The starting design was a helical minibinder of 63 residues that lay with its first helix against Toxin PIN from Bacteroidales. All structures and binding outcomes described here came from computation, not measurement.

Target sequence: MRYLIDTNILLFYASDDFDSLTSDVLQILDDYENRIYVSSESVKEAIHLFQNNRIKTKKWKSARDIFSFIENDWGITIDYIQKEHLYTFAGLETVSGHNDPADRLIIAQAITEKMPLISSDHKFELYREYHLDFIYNKR

Starting binder: QTEEERREERKKQLRFAIKRLIARIFHAMRKAAKAGGEEREALEREIAELIRSVAETLRELAQ

Predicted complex (target, then binder):
């Protein structure tokens, strides 16, 4: 199975914060039969957070180490935003003042590619009517 | 994609899964070292399960 994770799920995994991940999410991430993807929007956000000293991990000495961590250490594939994702994004309405454009684009990515999206943000539930397959990581 | 390329990709995925399971084992071990009673016993059972998963994944890698 192919799964898309959001920024917070990536960061829990990067910091070995396995207590913030449910048993169902851990089983998905641990299974070698599954292919784990992270949006390029989530990578951009992680870089921003690291550069602003909002991430505390001993694993990264620079923001560029994030790429090696994702791809070489954990075998996570970066799913780069393409035109087809933007087309889906253009059809999504804002269902909450909480969800920002980056979140809506990640959701559009998941819908476009028919990938389950794993997130801790309960408000992603609102996008099931747009055919989002949402796996809720209840912290 | 050739048969050799598919086999190498599967081996890479098995190795990544082992890395992830080992990270979880060390995390559980660190927590168990600070825990007592039922919490420690639950963590020790989780570690045993994770070790079994590593062993199964290693058998897959050997094939």
């Amino acid at each position: 199975m192919r799964y898309l994770i959001d920024t917070n799920i990536l960061l829990f995994y990067a910091s070995d914060d396995f207590d913030s991940l449910t048993s169902d999410v851990l089983q998905i991430l641990d299974d070698y039969e599954n292919r784990i993807y992270v949006s390029s929007e989530s990578v951009k956000e992680a870089i921003h957070l690291f550069q602003n000293n909002r991430i505390k991990t001993k694993k990264w000495k620079s923001a560029r180490d994030i790429f090696s961590f994702i791809e070489n250490d954990w075998g996570i594939t970066i799913d780069y935003i393409q035109k087809e994702h933007l087309y889906t994004f253009a059809g999504l309405e804002t269902v909450s003042g909480h969800n920002d454009p980056a979140d809506r684009l990640i959701i559009a990515q998941a819908i476009t590619e028919k990938m389950p999206l794993i997130s801790s943000d309960h408000k992603f539930e609102l996008y099931r009517e747009y055919h989002l397959d949402f796996i809720y990581n209840k912290r | 994609q050739t048969e050799e390329e598919r086999r190498e990709e599967r081996k890479k995925q098995l190795r990544f899964a082992i890395k992830r399971l080992i990270a979880r084992i060390f995390h559980a071990m660190r927590k168990a070292a600070k825990a007592g009673g039922e919490e420690r016993e639950a963590l020790e059972r989780e570690i045993a399960e994770l070790i079994r998963s590593v062993a199964e994944t290693l058998r897959e890698l050997a094939q």

Early in that helix, binder L14 and A17 met Y32 in a target loop, as did E60 from the binder's second helix. In the middle, binder F16, R20 and A23 gathered around target W74, while R24 and H27 reached target F18. Binder R10, R24 and K31 formed salt bridges with target E33, D30 and D19, respectively. Every substitution below was made in the binder, on the best design so far, called the incumbent.

The first candidate was Q13L+L14Y+K19S. Binder Q13 had rested against target R35 and L14 against target Y32, while K19 grazed target N72 and D73. The modelled interaction got weaker. Leucine and tyrosine kept the old partners, but serine found no lasting one, and the binder lost its salt bridge to target E33 and a hydrogen bond to the backbone of target D16. Those polar losses may explain the decline.

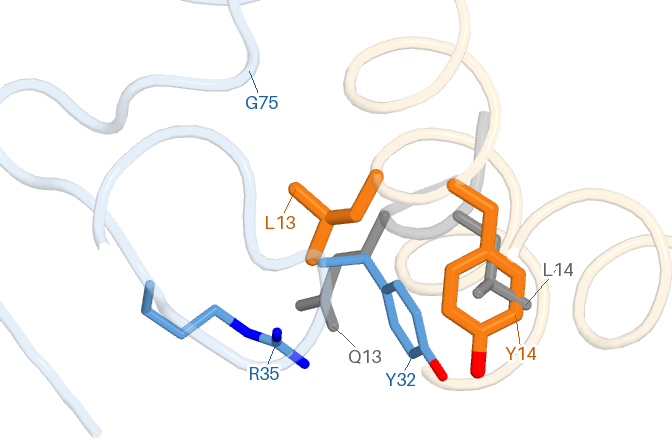
Q13L and L14Y near target Y32 and R35, with old side chains gray, new ones orange and target residues blue. Throughout, dashed lines are the polar contacts of just the one model drawn; the text goes by what most predictions agree on, which may be fewer bonds.

K19R+K31Y replaced the same peripheral lysine and the one paired with target D19. Predicted affinity was lower. Arginine gained a salt bridge to target D73 and hydrogen bonds to the neighboring backbone, but tyrosine only skimmed target D19. Losing the established charge pair probably cost more than the new one returned.

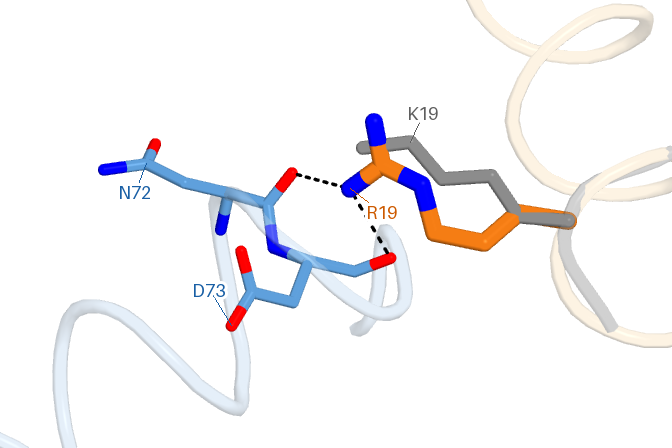
K19R beside target N72 and D73.

Q13M exchanged the glutamine lying against target R35, and scored about level with the incumbent. Methionine kept that contact, suggesting that the amide was dispensable. The salt bridge to target E33 disappeared without evident cost, and the starting design stayed in place.

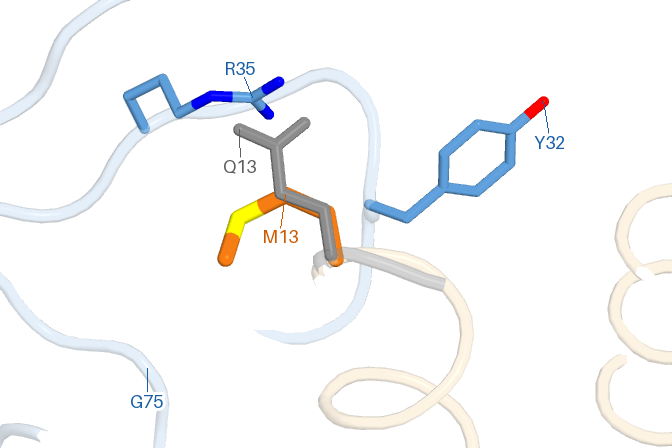
Q13M with target Y32, R35 and G75.

E9D+L14Q shortened a glutamate that hardly met target R35 and made the leucine against target Y32 polar. The modelled interface improved, and this candidate became the incumbent. Aspartate formed a salt bridge with R35, perhaps because its shorter chain placed the charge better. Glutamine stayed against Y32, to which binder E60 now hydrogen-bonded. Either substitution could have supplied the gain.

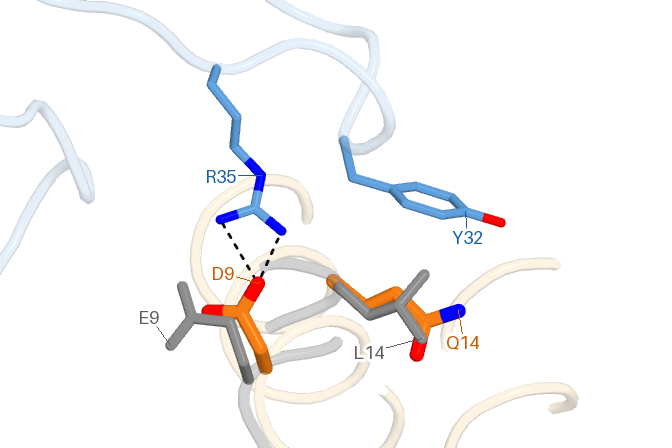
E9D and L14Q with target R35 and Y32.

Q13K+Q14G+K19R altered the glutamines against target R35 and Y32, along with the lysine at the fringe of target N72 to W74. It scored below the incumbent. The new lysine met Y32 instead of R35, glycine nearly lost touch with Y32, and arginine bonded to the backbone of target D73. Glycine offers little surface and tends to loosen helices, making it a plausible liability.

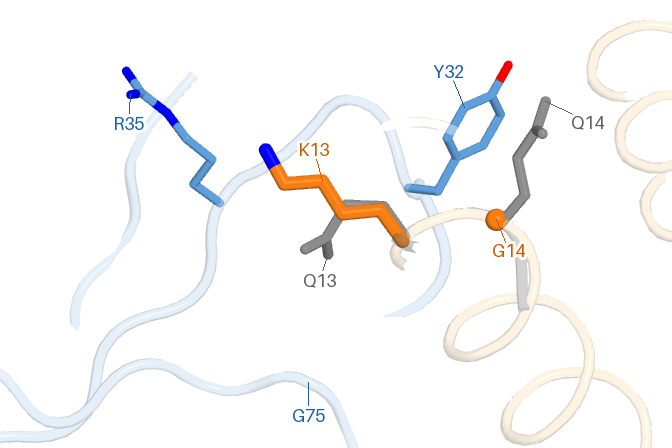
Q13K and Q14G near target Y32 and R35.

In Q14W+A17M, two residues touching target Y32 were enlarged. Predicted affinity was far lower. Both still touched the ring and methionine also reached target D30, while the salt bridge to target E33 was lost. The contacts alone did not explain so large a fall, though crowding around the loop was a possible cause.

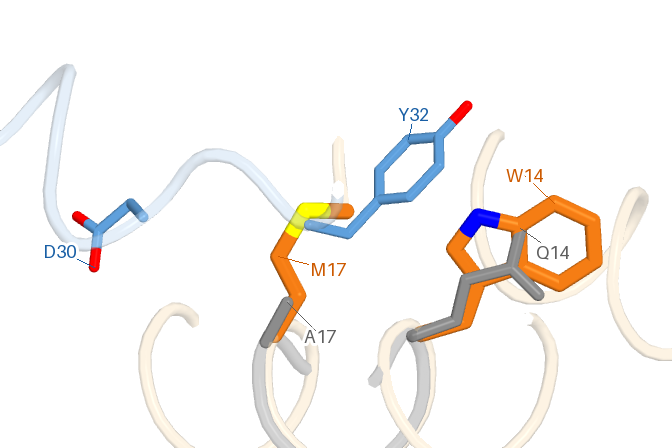
Q14W and A17M beside target D30 and Y32.

Q14F+E60N approached target Y32 from both helices, replacing the glutamine against it and the glutamate hydrogen-bonded to it. The modelled interface deteriorated. Both new residues contacted Y32 and asparagine preserved the hydrogen bond, but binder H27 lost one to target D19. Each aromatic tried at binder position 14 had accompanied a decline, hinting at a poor fit, although none was tested alone.

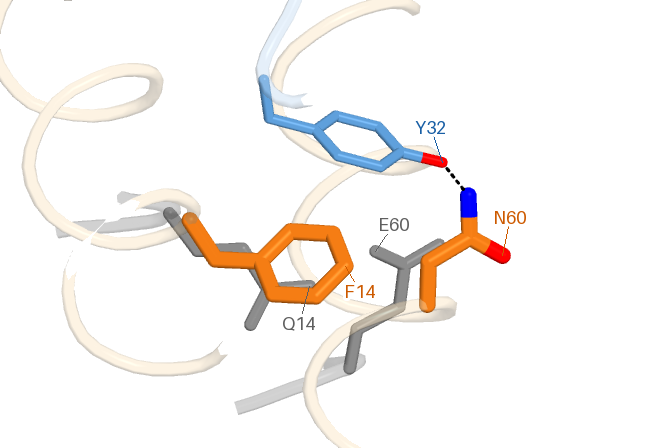
Q14F and E60N around target Y32.

A17S+R20K+T57V changed an alanine against target Y32, an arginine that touched target Y13 and W74 and bonded to the backbones of target L29 and W74, and a second-helix threonine that brushed Y32. The modelled interaction got stronger, and all three were carried forward. Serine added a hydrogen bond to the backbone of target D30, lysine retained the arginine's backbone bonds, and valine settled against Y32, as did binder Q13 and E60. Together, these modest changes appeared to fit the loop more snugly.

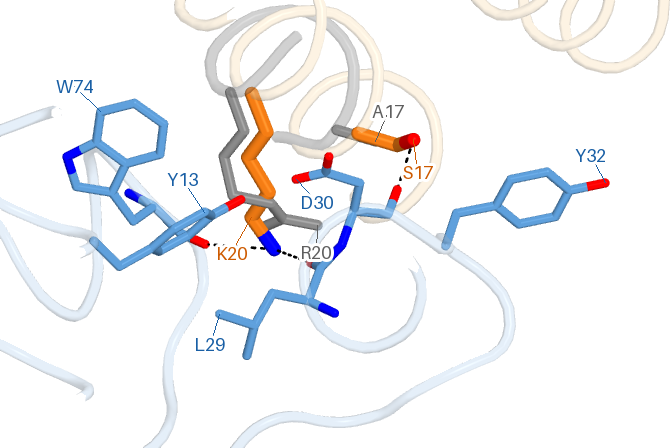
A17S and R20K among target Y13, L29, D30, Y32 and W74.

L21R+H27I replaced the leucine against target D30 and the histidine that lay on target F18 and hydrogen-bonded to target D19. The pair was predicted to weaken binding greatly. Arginine bonded to the D30 backbone but gave up leucine's close fit, while isoleucine kept F18 and could not bond to D19. Contacts with target Y13 and Y32 also thinned, suggesting a disturbance along the helix.

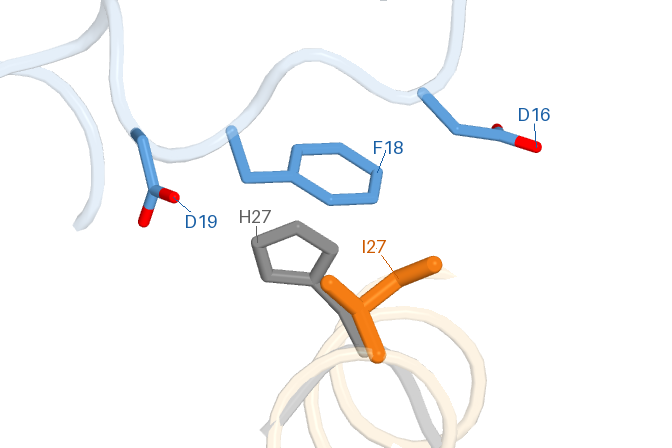
H27I with target D16, F18 and D19.

R10K replaced an arginine that leaned on target Y32, hydrogen-bonded to it and paired with target E33. Predicted affinity was essentially unchanged, and arginine was retained. Lysine still touched Y32 but made neither polar link, so those links probably contributed little.

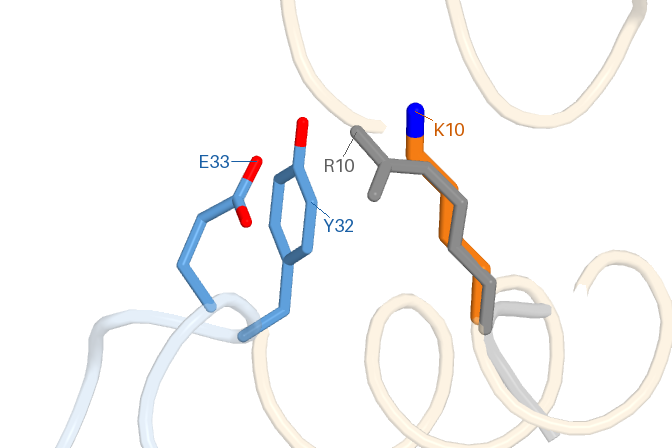
R10K beside target Y32 and E33.

Q13Y placed a ring where glutamine touched target Y32 and R35. This candidate scored above the incumbent and succeeded it. Tyrosine kept both partners, and its broad face likely suited the neighboring aromatic ring and arginine's flat guanidinium group better than flexible glutamine or methionine had. Here the gain belonged to a single substitution.

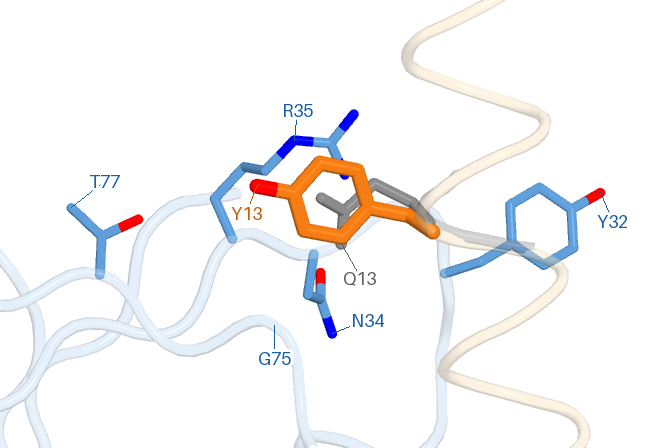
Q13Y among target Y32, N34, R35 and T77.

F16I+E60L exchanged the phenylalanine spanning target N72 to G75 and the glutamate bonded to target Y32. The modelled interaction held about steady, and neither was adopted. Isoleucine touched only target W74, and leucine met Y32 without a hydrogen bond. Binder K20 regained contact with target Y13, which may have helped offset the losses.

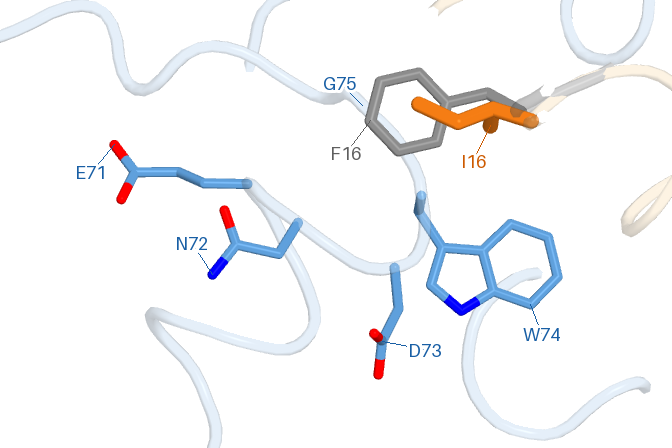
F16I beside target E71 to G75.

S17K+K20I replaced the serine bonded to the backbone of target D30 and the lysine bonded to those of target L29 and W74. The modelled interface deteriorated sharply. The new lysine kept the D30 bond, but isoleucine merely touched W74, and binder L21, V57 and E60 lost close contacts. Bulk at position 17 may have pushed the loop away just as position 20 lost its anchoring bonds.

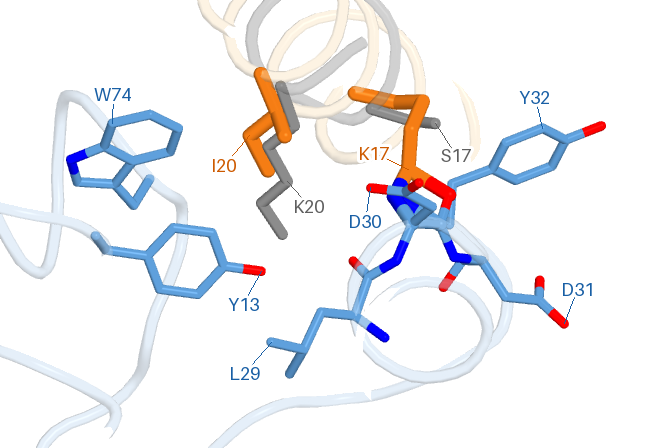
S17K and K20I with target L29, D30, Y32 and W74.

K19M removed the charge from a lysine that by now formed a salt bridge with target D73. Predicted affinity stayed about the same, as did the choice of incumbent. Methionine made no persistent contact, implying that this peripheral charge pair was worth little.

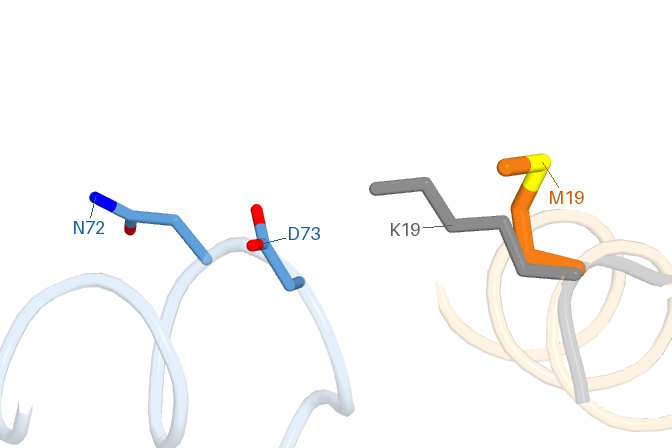
K19M near target N72 and D73.

F16Q+S17K+H27N altered the ring over target N72 to G75, the serine at target D30 and Y32, and the histidine at target F18 and D19. It scored far below the incumbent. The binder could not be placed reliably, so no new contacts could be read. Disturbing three sites at once may have left too little to orient the helix.

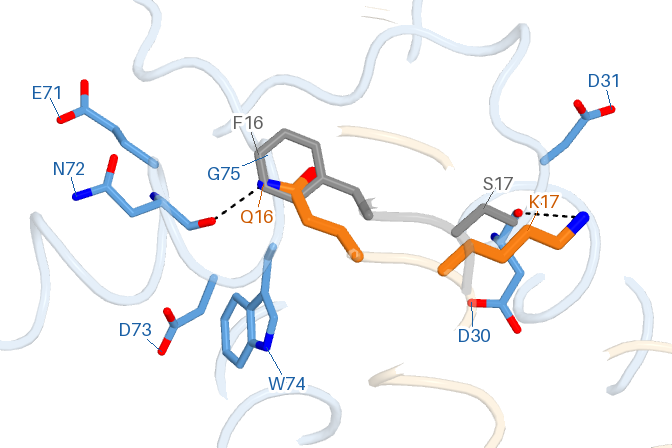
F16Q and S17K with target D30, D31 and E71 to G75.

R10W+F16V+K19T changed residues that met target Y32, N72 to G75, and D73, respectively. The modelled interaction got much weaker. Again the binder's position was too uncertain to interpret. Valine and threonine branch close to the backbone and favor helices less, but isoleucine, also branched, had been tolerated at position 16, so the cause remained unclear.

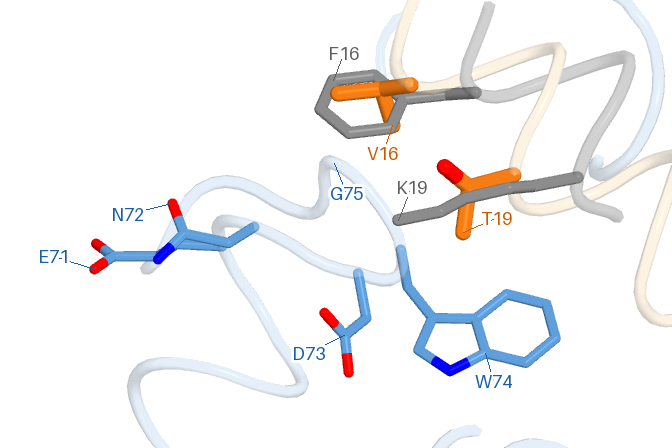
F16V and K19T beside target E71 to G75.

K20W replaced the lysine that touched target D30 and W74 and bonded to the backbones of target L29 and W74. It scored roughly even with the incumbent and was not kept. Tryptophan lost those bonds but lay against target Y13, F18, L29 and D30, with a hydrogen bond to D30. Broader nonpolar contact apparently compensated for the lost anchoring.

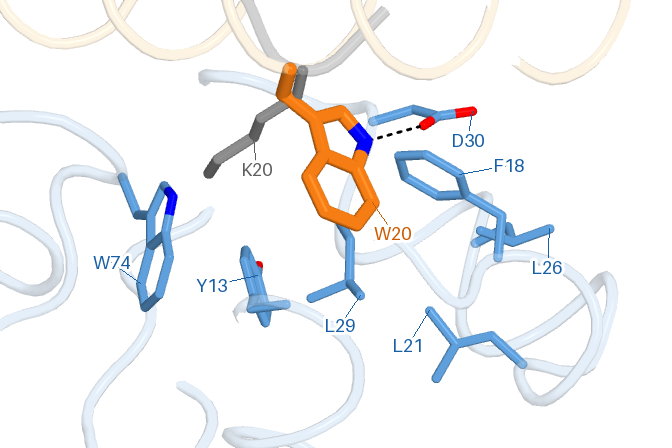
K20W among target Y13, F18, L29, D30 and W74.

The best design overall carried E9D+Q13Y+L14Q+A17S+R20K+T57V. Its predicted affinity was far higher than that of the starting design, and its interface was modelled with confidence.

Final binder: QTEEERREDRKKYQRFSIKKLIARIFHAMRKAAKAGGEEREALEREIAELIRSVAEVLRELAQ

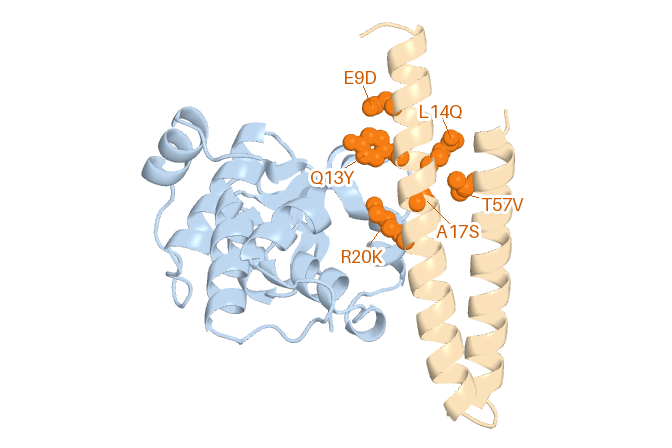
The final complex, with the target pale blue, the binder pale orange and side chains that differ from the start as orange spheres.

The predictions favored a binder that surrounded target Y32 without crowding it. Tyrosine at binder position 13, touching target Y32 and R35, had the clearest support. Aspartate at 9 paired with R35, glutamine at 14 and valine at 57 lay against Y32, and a small serine at 17 bonded to the target backbone, though these arrived only in groups.

Farther along the binder, position 20 suited either a basic side chain bonding to the backbones of target L29 and W74 or a tryptophan covering the adjacent nonpolar surface. Position 16 suited a sizeable hydrophobic residue against W74. The favored binder also kept L21 and R24 at target D30, H27 at target F18 and D19, and K31 paired with D19, whereas the salt bridges from positions 10 and 19 appeared optional.

The predictions disfavored candidates with aromatics or glycine at binder position 14, long side chains at 17, isoleucine at 20, or replacements of L21, H27 or K31. Each of these cautions rested on combined substitutions, so the share of any one residue remained uncertain.